# Fitting a minibinder to a TNase-like protein

The target, a TNase-like domain-containing protein from Hyphomicrobiales: MKERMTMRLATIALLAACATAPAAAYDDVPDEIAGRASVIDGDTIEIRGVRIRIGGIDAPESDQTCSRAEGVYLCGNLSAAHLDRLLAGRTVVCRGHDRSYDRIVAACTVAGVDVGSAQVSAGWALDYVRYSKGRYAAAEAEARRAKAGIWQGEFVEPEAWRRARKSERRSR

The starting minibinder, 76 residues long: KIKENLLKQLLKRAKKYKDEELIKIIEKFVKKIREKSFEEIVEQAGGNPKLLEKYFKSLFIYALVKYERKKKKKKQ

Co-folded model of the target and the binder:
């Protein structure tokens, strides 16, 4: 099983510079923010101290495991690693639509490519239809047909994972 | 050996739910996991017991989702 070595070597050290800005600072952020990004997880980045949720997609959680023919694997880590490779230290441009308590929700591009679409088509996030209105449905269908990313095996939807994780914490 | 420890920890977490169906799901789930997959997860933890605990908790969450879905189907 030589793929075991490849999977372990694909673990990318995510240098999360978690400098959370106060909530009031997010109210002053312009509609467009650009810069180099650090990756928090497979659908969340940080630019200039502002945490940005990539709108309309839902990636495996950082603590999430999935399964494939080789066995269980850390799909949350791989999703974040793919996002990091996609951004490649380039200038990322994000345009926010909504503000949330501790972050903004935005559409982001890098080198003219929509980051949400690229993440979904590679199989490292799902179309989050409740918020996207199906914007990434075609990209998701293509990833599923190609068995890309998490579609190479079985997985729990990230929303269901979050619900079960929250339920488990409360029953402690 | 490694699967036995995982099974023990998952069943310990399951005790508070007081439902034999969750226990059955966990036993079936652990039985199906390939031993090599456990070895890879343990190796990625690098001897860090907190990281290993996080991964074992992750596997419990997987089982819990299956349990909750089965429970909903029975009530439908």
């Amino acid at each position: 099983m030589k793929e075991r070595m490849t999977m372990r070597l694909a673990t990318i050290a995510l240098l999360a510079a978690c400098a959370t800005a106060p909530a009031a600072a997010y109210d002053d952020v312009p509609d467009e923010i650009a810069g180099r990004a650090s990756v928090i997880d497979g659908d969340t980045i940080e630019i200039r101290g502002v945490r940005i949720r990539i709108g309309g997609i839902d990636a495996p959680e950082s603590d999430q495991t999935c399964s494939r023919a080789e066995g269980v694997y850390l799909c949350g880590n791989l999703s974040a690693a793919h996002l990091d490779r996609l951004l490649a230290g380039r200038t990322v441009v994000c345009r926010g639509h909504d503000r949330s308590y501790d972050r903004i929700v935005a559409a982001c591009t890098v080198a003219g490519v929509d980051v949400g679409s690229a993440q979904v088509s590679a199989g490292w996030a799902l179309d989050y239809v409740r918020y996207s209105k199906g914007r990434y449905a075609a990209a998701e269908a293509e990833a599923r047909r190609a068995k890309a990313g998490i579609w190479q095996g079985e997985f729990v939807e990230p929303e269901a994972w979050r619900r079960a994780r929250k339920s488990e914490r409360r029953s402690r | 050996k490694i699967k036995e420890n995982l099974l023990k920890q998952l069943l310990k977490r399951a005790k508070k739910y007081k439902d034999e169906e969750l226990i059955k799901i966990i036993e079936k789930f652990v039985k199906k996991i390939r031993e090599k997959s456990f070895e890879e997860i343990v190796e990625q933890a690098g001897g860090n017991p907190k990281l290993l605990e996080k991964y074992f908790k992750s596997l419990f969450i997987y089982a819990l989702v299956k349990y909750e879905r089965k429970k909903k189907k029975k009530k439908q």

The target's site combines strands and loops spanning Ser62 to Leu74, a loop containing Val156, and a helix bearing Trp161, Ala164 and Glu168. The binder's fourth helix supplies most of the starting contacts. Every structure and binding change here is computed, and none is confirmed by measurement.

Each mutant is compared with the template, the best design so far. Edited residues are the binder's, and the partners they touch are the target's.

## 1. What does p.Lys54Asn + p.Leu64Asn do?

In the fourth helix, Lys54 rests against Asp63 and Leu64 against Glu168. The pair is predicted to be severely damaging, and is dropped. No reliable pose emerges, so the cause is uncertain, though asparagine is short and poorly suited to helices.

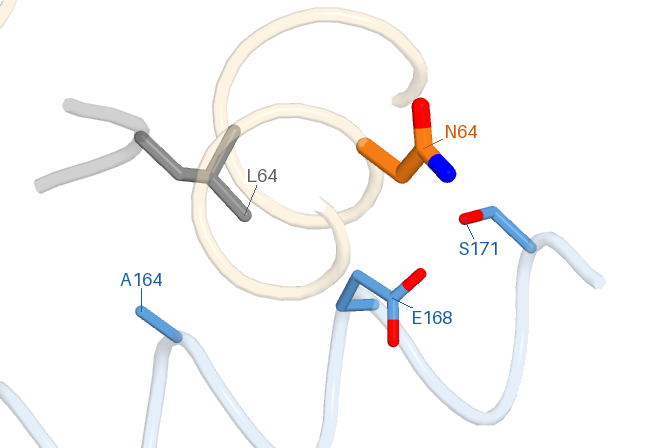
p.Leu64Asn overlaid on the template's pose near Ala164, Glu168 and Ser171, with the old side chain gray, the new orange and target residues blue. Dashes in these pictures mark polar contacts in a single prediction; the description keeps to bonds found in a majority of the models.

## 2. How does p.Asn5Lys + p.Gln44Leu fare?

Asn5, in the first helix, has no steady partner, while Gln44, in the third, touches Leu74. Computed binding goes up sharply, and this mutant becomes the template. The pose shifts: Leu44 lies along Glu70 to Tyr73 and forms a backbone-to-backbone hydrogen bond with Leu74. Lys5 still lacks a partner, so nonpolar packing by leucine is the likelier cause, though neither edit is tried alone.

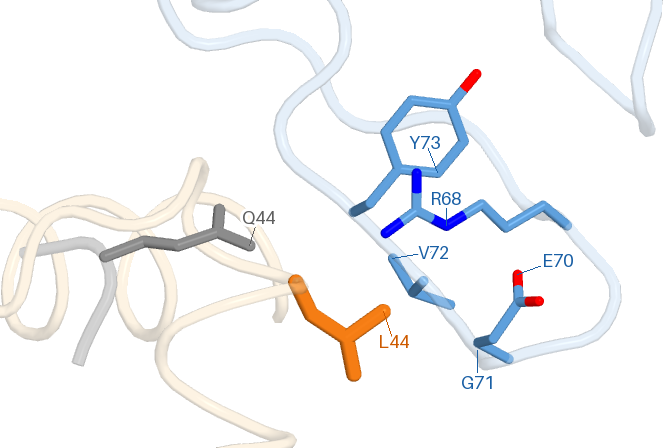
p.Gln44Leu beside Arg68 and Glu70 to Tyr73, with the old binder overlaid on the new pose.

## 3. What follows from p.Lys54Leu + p.Ile61Trp?

Lys54 touches Asp63 and hydrogen-bonds to the Ser62 backbone; Ile61 sits against Trp161, Ala164 and Arg165. Computed binding falls steeply, so the template stays. Leu54 reaches Leu74 but cannot keep the hydrogen bond, and Trp61 trades Ala164 for Glu168. Either the lost bond or the added bulk could be responsible.

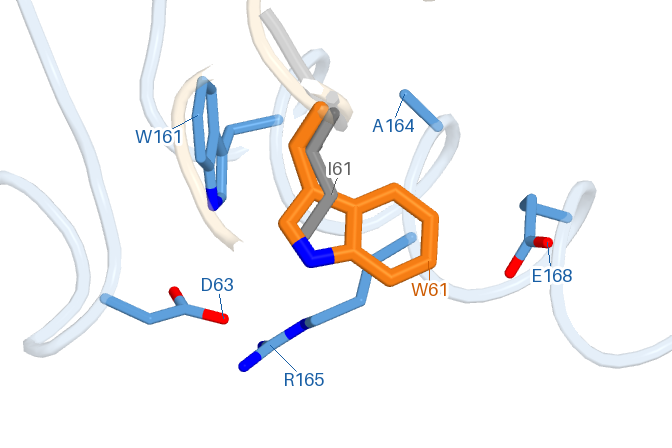
p.Ile61Trp among Asp63, Trp161, Ala164, Arg165 and Glu168.

## 4. What about p.Ser58Gly + p.Val65Ala + p.Arg69Glu?

Along the fourth helix, Ser58 touches Trp161 and bonds to the Asp63 backbone, while Val65 and Arg69 meet Val156. The combination is predicted to be advantageous and becomes the template. Gly58's backbone hydrogen-bonds to Thr65, Ala65 keeps Val156, and Glu69 only grazes the target. Smaller side chains may let the helix settle closer, but no single edit can be credited.

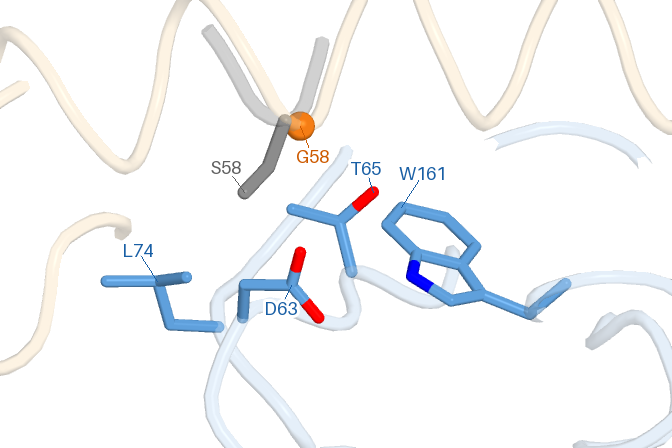
p.Ser58Gly near Asp63, Thr65, Leu74 and Trp161.

## 5. Where does p.Arg13Gln + p.Tyr55Trp + p.Leu64Arg lead?

Arg13, in the first helix, forms a salt bridge with Glu168, close to the like-charged Arg172. Tyr55 lines Val72 to Leu74 and bonds to the Val72 backbone; Leu64 covers Ala164 and Glu168. Computed binding goes down, and the edits are discarded. Gln13 offers only a hydrogen bond, Trp55 stops packing against Val72, and Arg64 moves to Ser167. Each change could contribute.

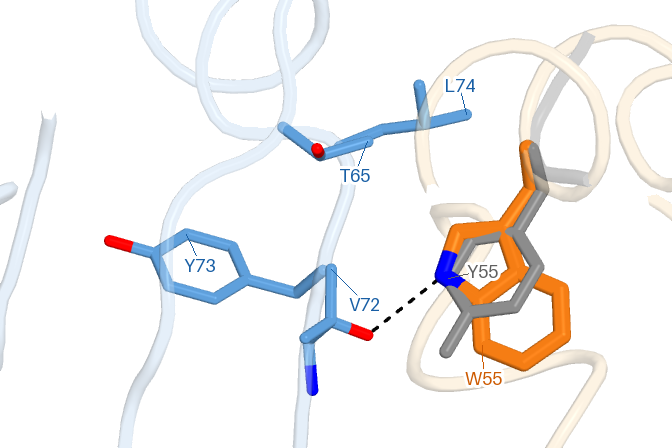
p.Tyr55Trp beside Thr65, Val72, Tyr73 and Leu74.

## 6. What comes of p.Ala45Leu + p.Leu59His + p.Glu69Tyr?

Ala45 brushes Leu74, Leu59 presses on Val72, and Glu69 skims Val156 and Ala160. These edits are predicted to be highly damaging and are not kept. Without a dependable pose, crowding at 45 or a polar histidine against Val72 remain guesses.

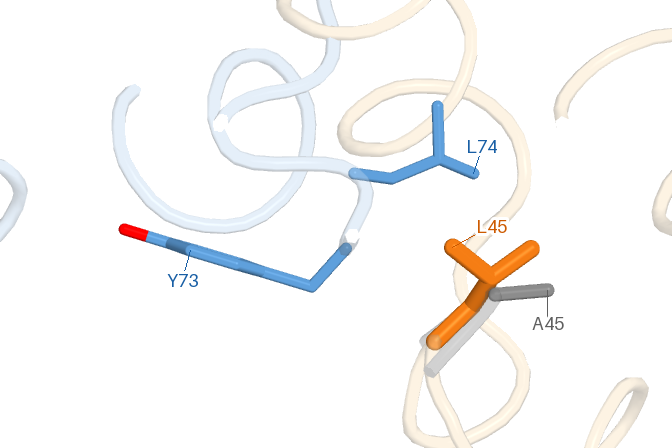
p.Ala45Leu overlaid on the template's pose near Tyr73 and Leu74.

## 7. How does p.Arg13Leu + p.Leu44Lys + p.Ile61Phe compare?

Arg13 pairs with Glu168, Leu44 covers Glu70 to Tyr73, and Ile61 meets Trp161, Ala164 and Arg165. The template stands, as computed binding drops heavily. Leu13 has no steady partner, Lys44 gives up the packing and sits near the target's positive Arg68, and Phe61 loses Ala164, as tryptophan did. All three are plausible liabilities.

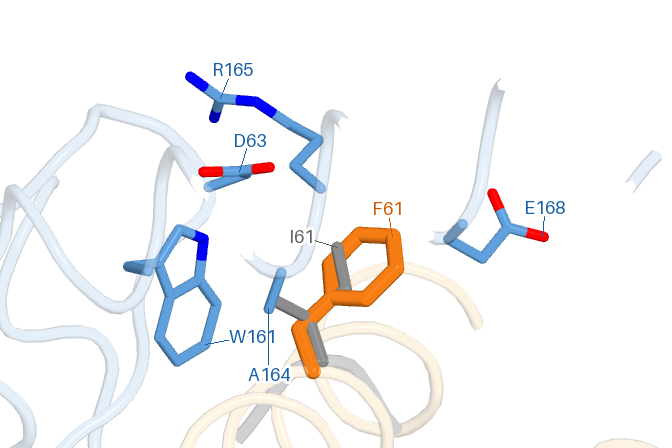
p.Ile61Phe among Asp63, Trp161, Ala164, Arg165 and Glu168.

## 8. What happens with p.Tyr17Lys + p.Lys57Tyr?

Tyr17, in the first helix, touches and hydrogen-bonds to Ser171; Lys57 lies near the like-charged Arg169 and Arg172. The pair is predicted to be tolerated, without displacing the template. Lys17 keeps the bond, and Tyr57 settles against Asp63 and Arg165. Packing lost elsewhere may offset any relief from repulsion.

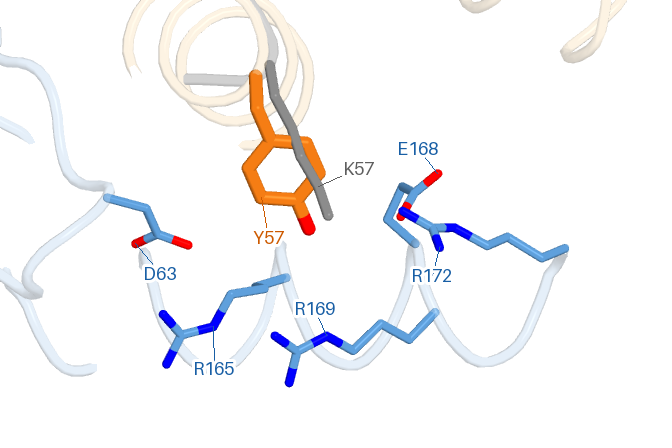
p.Lys57Tyr near Asp63, Arg165, Glu168, Arg169 and Arg172.

## 9. What does p.Leu44Glu + p.Tyr55Phe + p.Ala65Glu bring?

Leu44 and Tyr55 both lie on the target's Val72 strand, and Ala65 touches Val156. Computed binding plunges, no convincing pose is found, and the mutant is set aside. Placing charges at packing sites could be costly, as could removing the tyrosine hydroxyl.

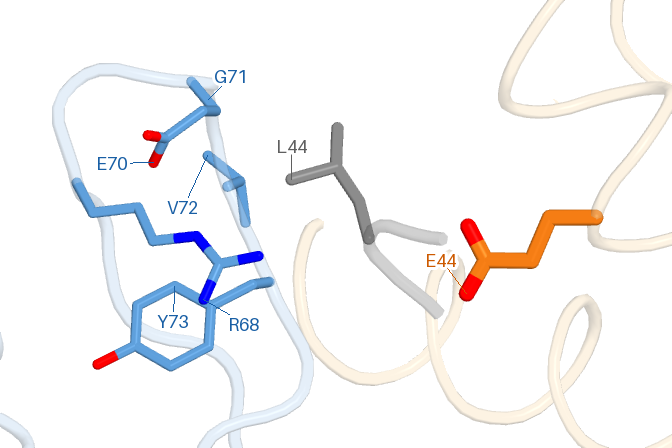
p.Leu44Glu overlaid on the template's pose beside Arg68 and Glu70 to Tyr73.

## 10. And p.Leu44Met + p.Leu64Glu?

Leu44 runs along Glu70 to Tyr73, while Leu64 rests on Ala164 and Glu168. This pair is predicted to be strongly damaging and is left behind. Met44 preserves leucine's contacts, so suspicion falls on Glu64. It bonds to Ser167 and keeps Ala164, but abandons Glu168, whose negative charge may repel it.

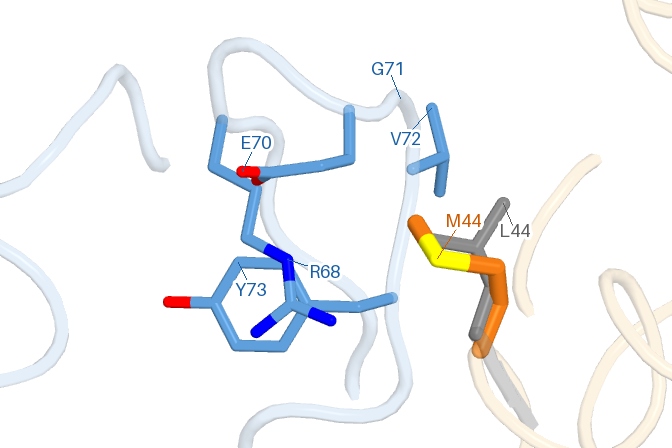
p.Leu44Met beside Arg68 and Glu70 to Tyr73.

## 11. What is the effect of p.Leu51Asn?

Leu51, early in the fourth helix, leans on Leu74. Computed binding holds level, and the template is retained. Asn51 still touches Leu74, and the binder's Lys54 gains a hydrogen bond to Asn77. This contact apparently does not require a nonpolar side chain.

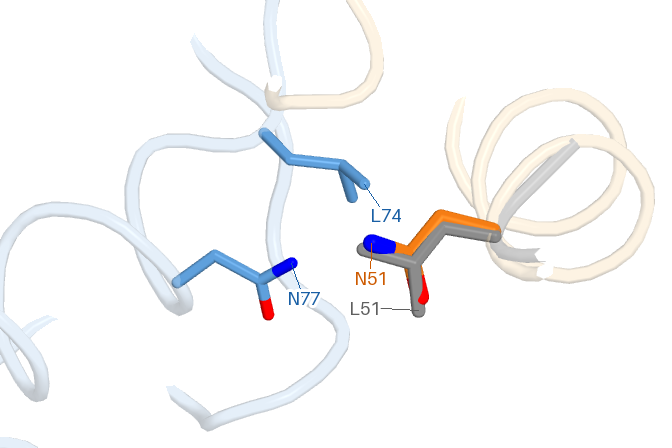
p.Leu51Asn next to Leu74 and Asn77.

## 12. How does p.Glu68Leu turn out?

Glu68, late in the fourth helix, hydrogen-bonds to Ser167. The edit is predicted to be tolerated but is not adopted. Leu68 rests on Ala164 instead, perhaps exchanging a modest polar contact for packing of similar value.

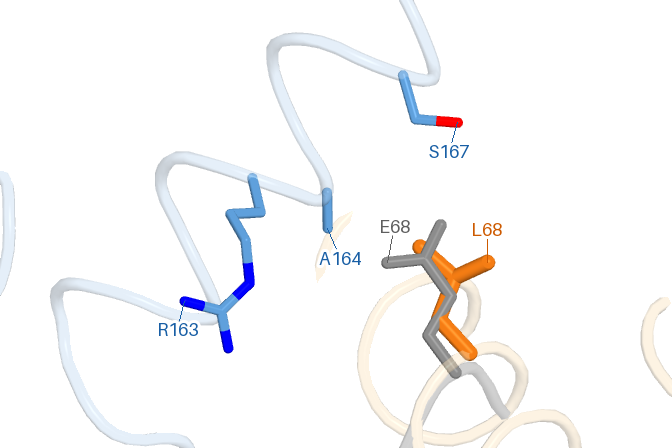
p.Glu68Leu near Arg163, Ala164 and Ser167.

## 13. What results from p.Arg13Gly + p.Tyr55Ile?

Arg13 supplies the Glu168 salt bridge, and Tyr55 packs along and bonds to the Val72 strand. Computed binding goes far down, and neither edit is kept. No trustworthy pose shows why, but glycine cannot form a salt bridge, and isoleucine lacks both ring and hydroxyl.

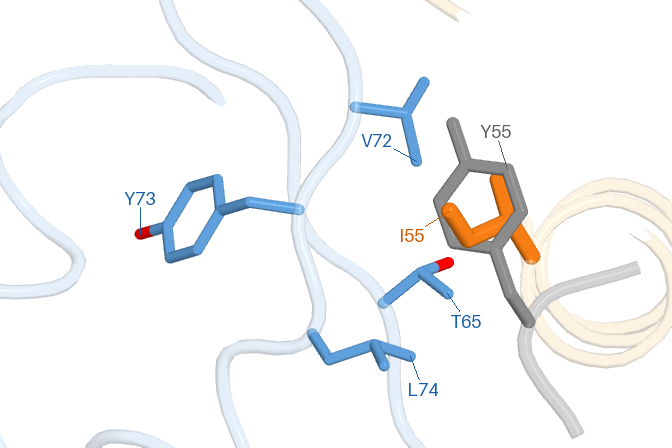
p.Tyr55Ile beside Thr65, Val72, Tyr73 and Leu74.

## 14. What does p.Tyr17Lys + p.Tyr62Ile + p.Glu68Trp change?

Tyr17 bonds to Ser171 and Glu68 to Ser167. Tyr62 nestles among Cys66, Ser67, Val72 and Trp161, hydrogen-bonding to Ser67. The mutant is predicted to be very damaging and goes no further. Lys17 and Trp68 have no steady partners, and Ile62 scarcely reaches the target. Since positions 17 and 68 have accepted edits before, losing Tyr62 is the leading suspect.

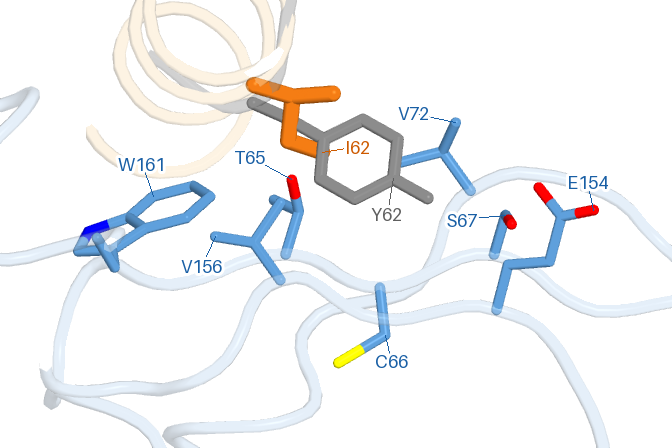
p.Tyr62Ile among Thr65, Cys66, Ser67, Val72, Glu154, Val156 and Trp161.

## 15. What happens with p.Glu35Lys?

Glu35, in the second helix, makes no lasting target contact. Computed binding is essentially unchanged, and so the template remains. Lys35 finds no partner either, which probably explains why reversing the charge matters little.

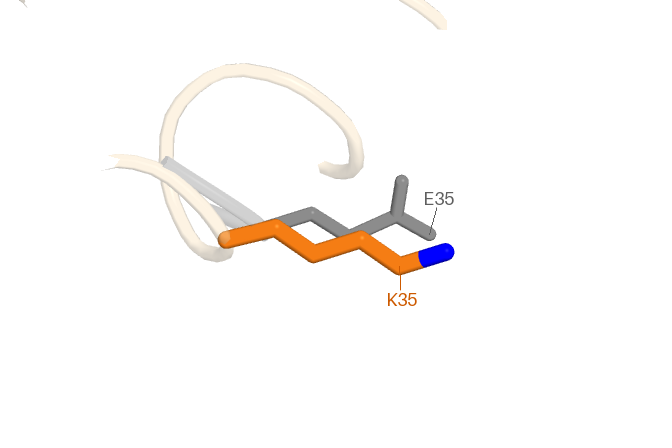
p.Glu35Lys, with no target residue close enough to draw.

## 16. How does p.Lys66Leu fare?

Lys66, in the fourth helix, lies against Val156. This edit is predicted to be advantageous, making the mutant the template. Leu66 keeps that contact, and a nonpolar side chain presumably suits valine better. Elsewhere, the binder's Lys54 bonds to Asn77, its Ile61 reaches Glu168, and its Leu64 reaches Ser167.

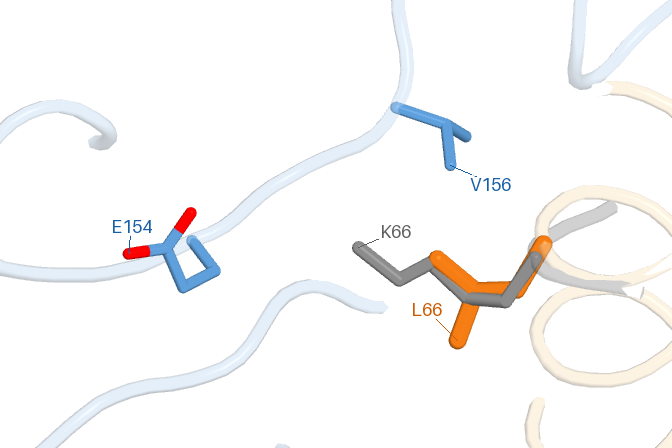
p.Lys66Leu near Glu154 and Val156.

## 17. What comes of p.Ile26Val + p.Glu35Lys + p.Leu51Asn?

Ile26 and Glu35, in the second helix, lack steady partners, while Leu51 touches Leu74. Computed binding barely moves, and the edits are not carried forward. Val26 and Lys35 stay uninvolved and Asn51 keeps Leu74, suggesting that these positions are permissive.

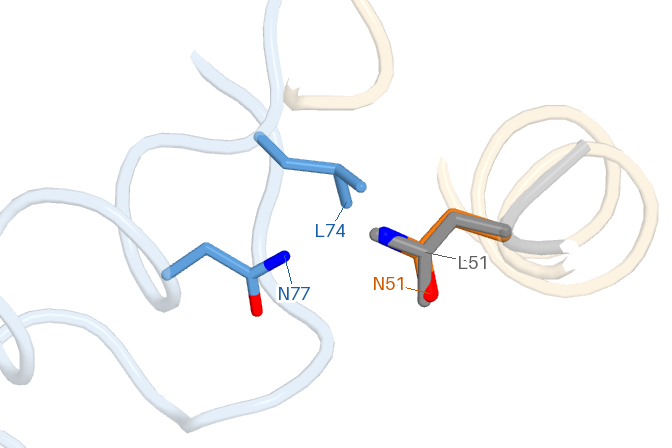
p.Leu51Asn next to Leu74 and Asn77.

## 18. What about p.Leu11Lys + p.Glu35Lys + p.Glu68Leu?

Leu11, in the first helix, and Glu35 have no regular target contact; Glu68 bonds to Ser167. The trio is predicted to be tolerated, leaving the template in place. Neither lysine engages the target, and Leu68 again swaps Ser167 for Ala164, seemingly an even trade.

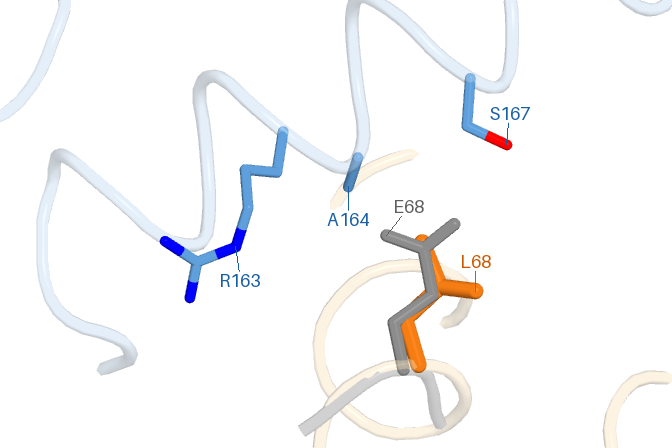
p.Glu68Leu near Arg163, Ala164 and Ser167.

## What does this target want from a binder?

The best design is mutant 16, carrying p.Asn5Lys + p.Gln44Leu + p.Ser58Gly + p.Val65Ala + p.Lys66Leu + p.Arg69Glu. Its interface is confidently modelled, and its predicted binding is far above the starting design's.

Its sequence: KIKEKLLKQLLKRAKKYKDEELIKIIEKFVKKIREKSFEEIVELAGGNPKLLEKYFKGLFIYALALYEEKKKKKKQ

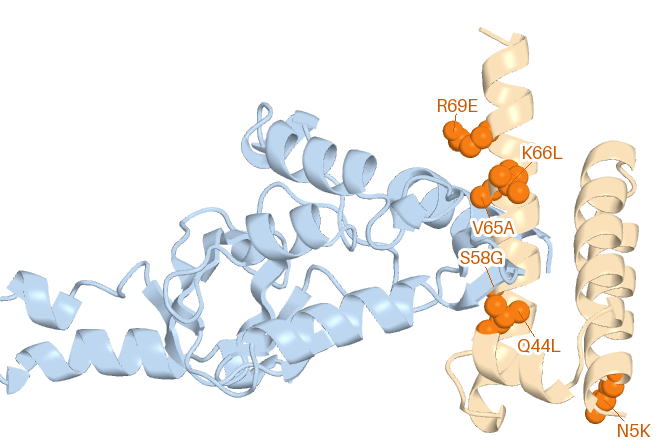
The final complex, with the target pale blue, the binder pale orange and side chains that differ from the start as orange spheres.

Against the target's Glu70 to Leu74 stretch, the predictions favor binder Leu44, Tyr55 and Leu59, combining packing with hydrogen bonds to the target's backbone. Against its helix they favor aliphatic Ile61 and Leu64, with Arg13 pairing with Glu168. Binder Tyr62 bridges both surfaces, and Lys54 adds hydrogen bonds. Small residues appear to suit binder positions 58 and 65, and leucine at 66 suits the target's Val156.

The predictions discourage charges at binder positions 44, 64 and 65, aromatic bulk at 61, and replacing Arg13, Lys54, Tyr55 or Tyr62, although these warnings all come from combined edits. Positions 11, 26, 35, 51 and 68 appear to allow more freedom.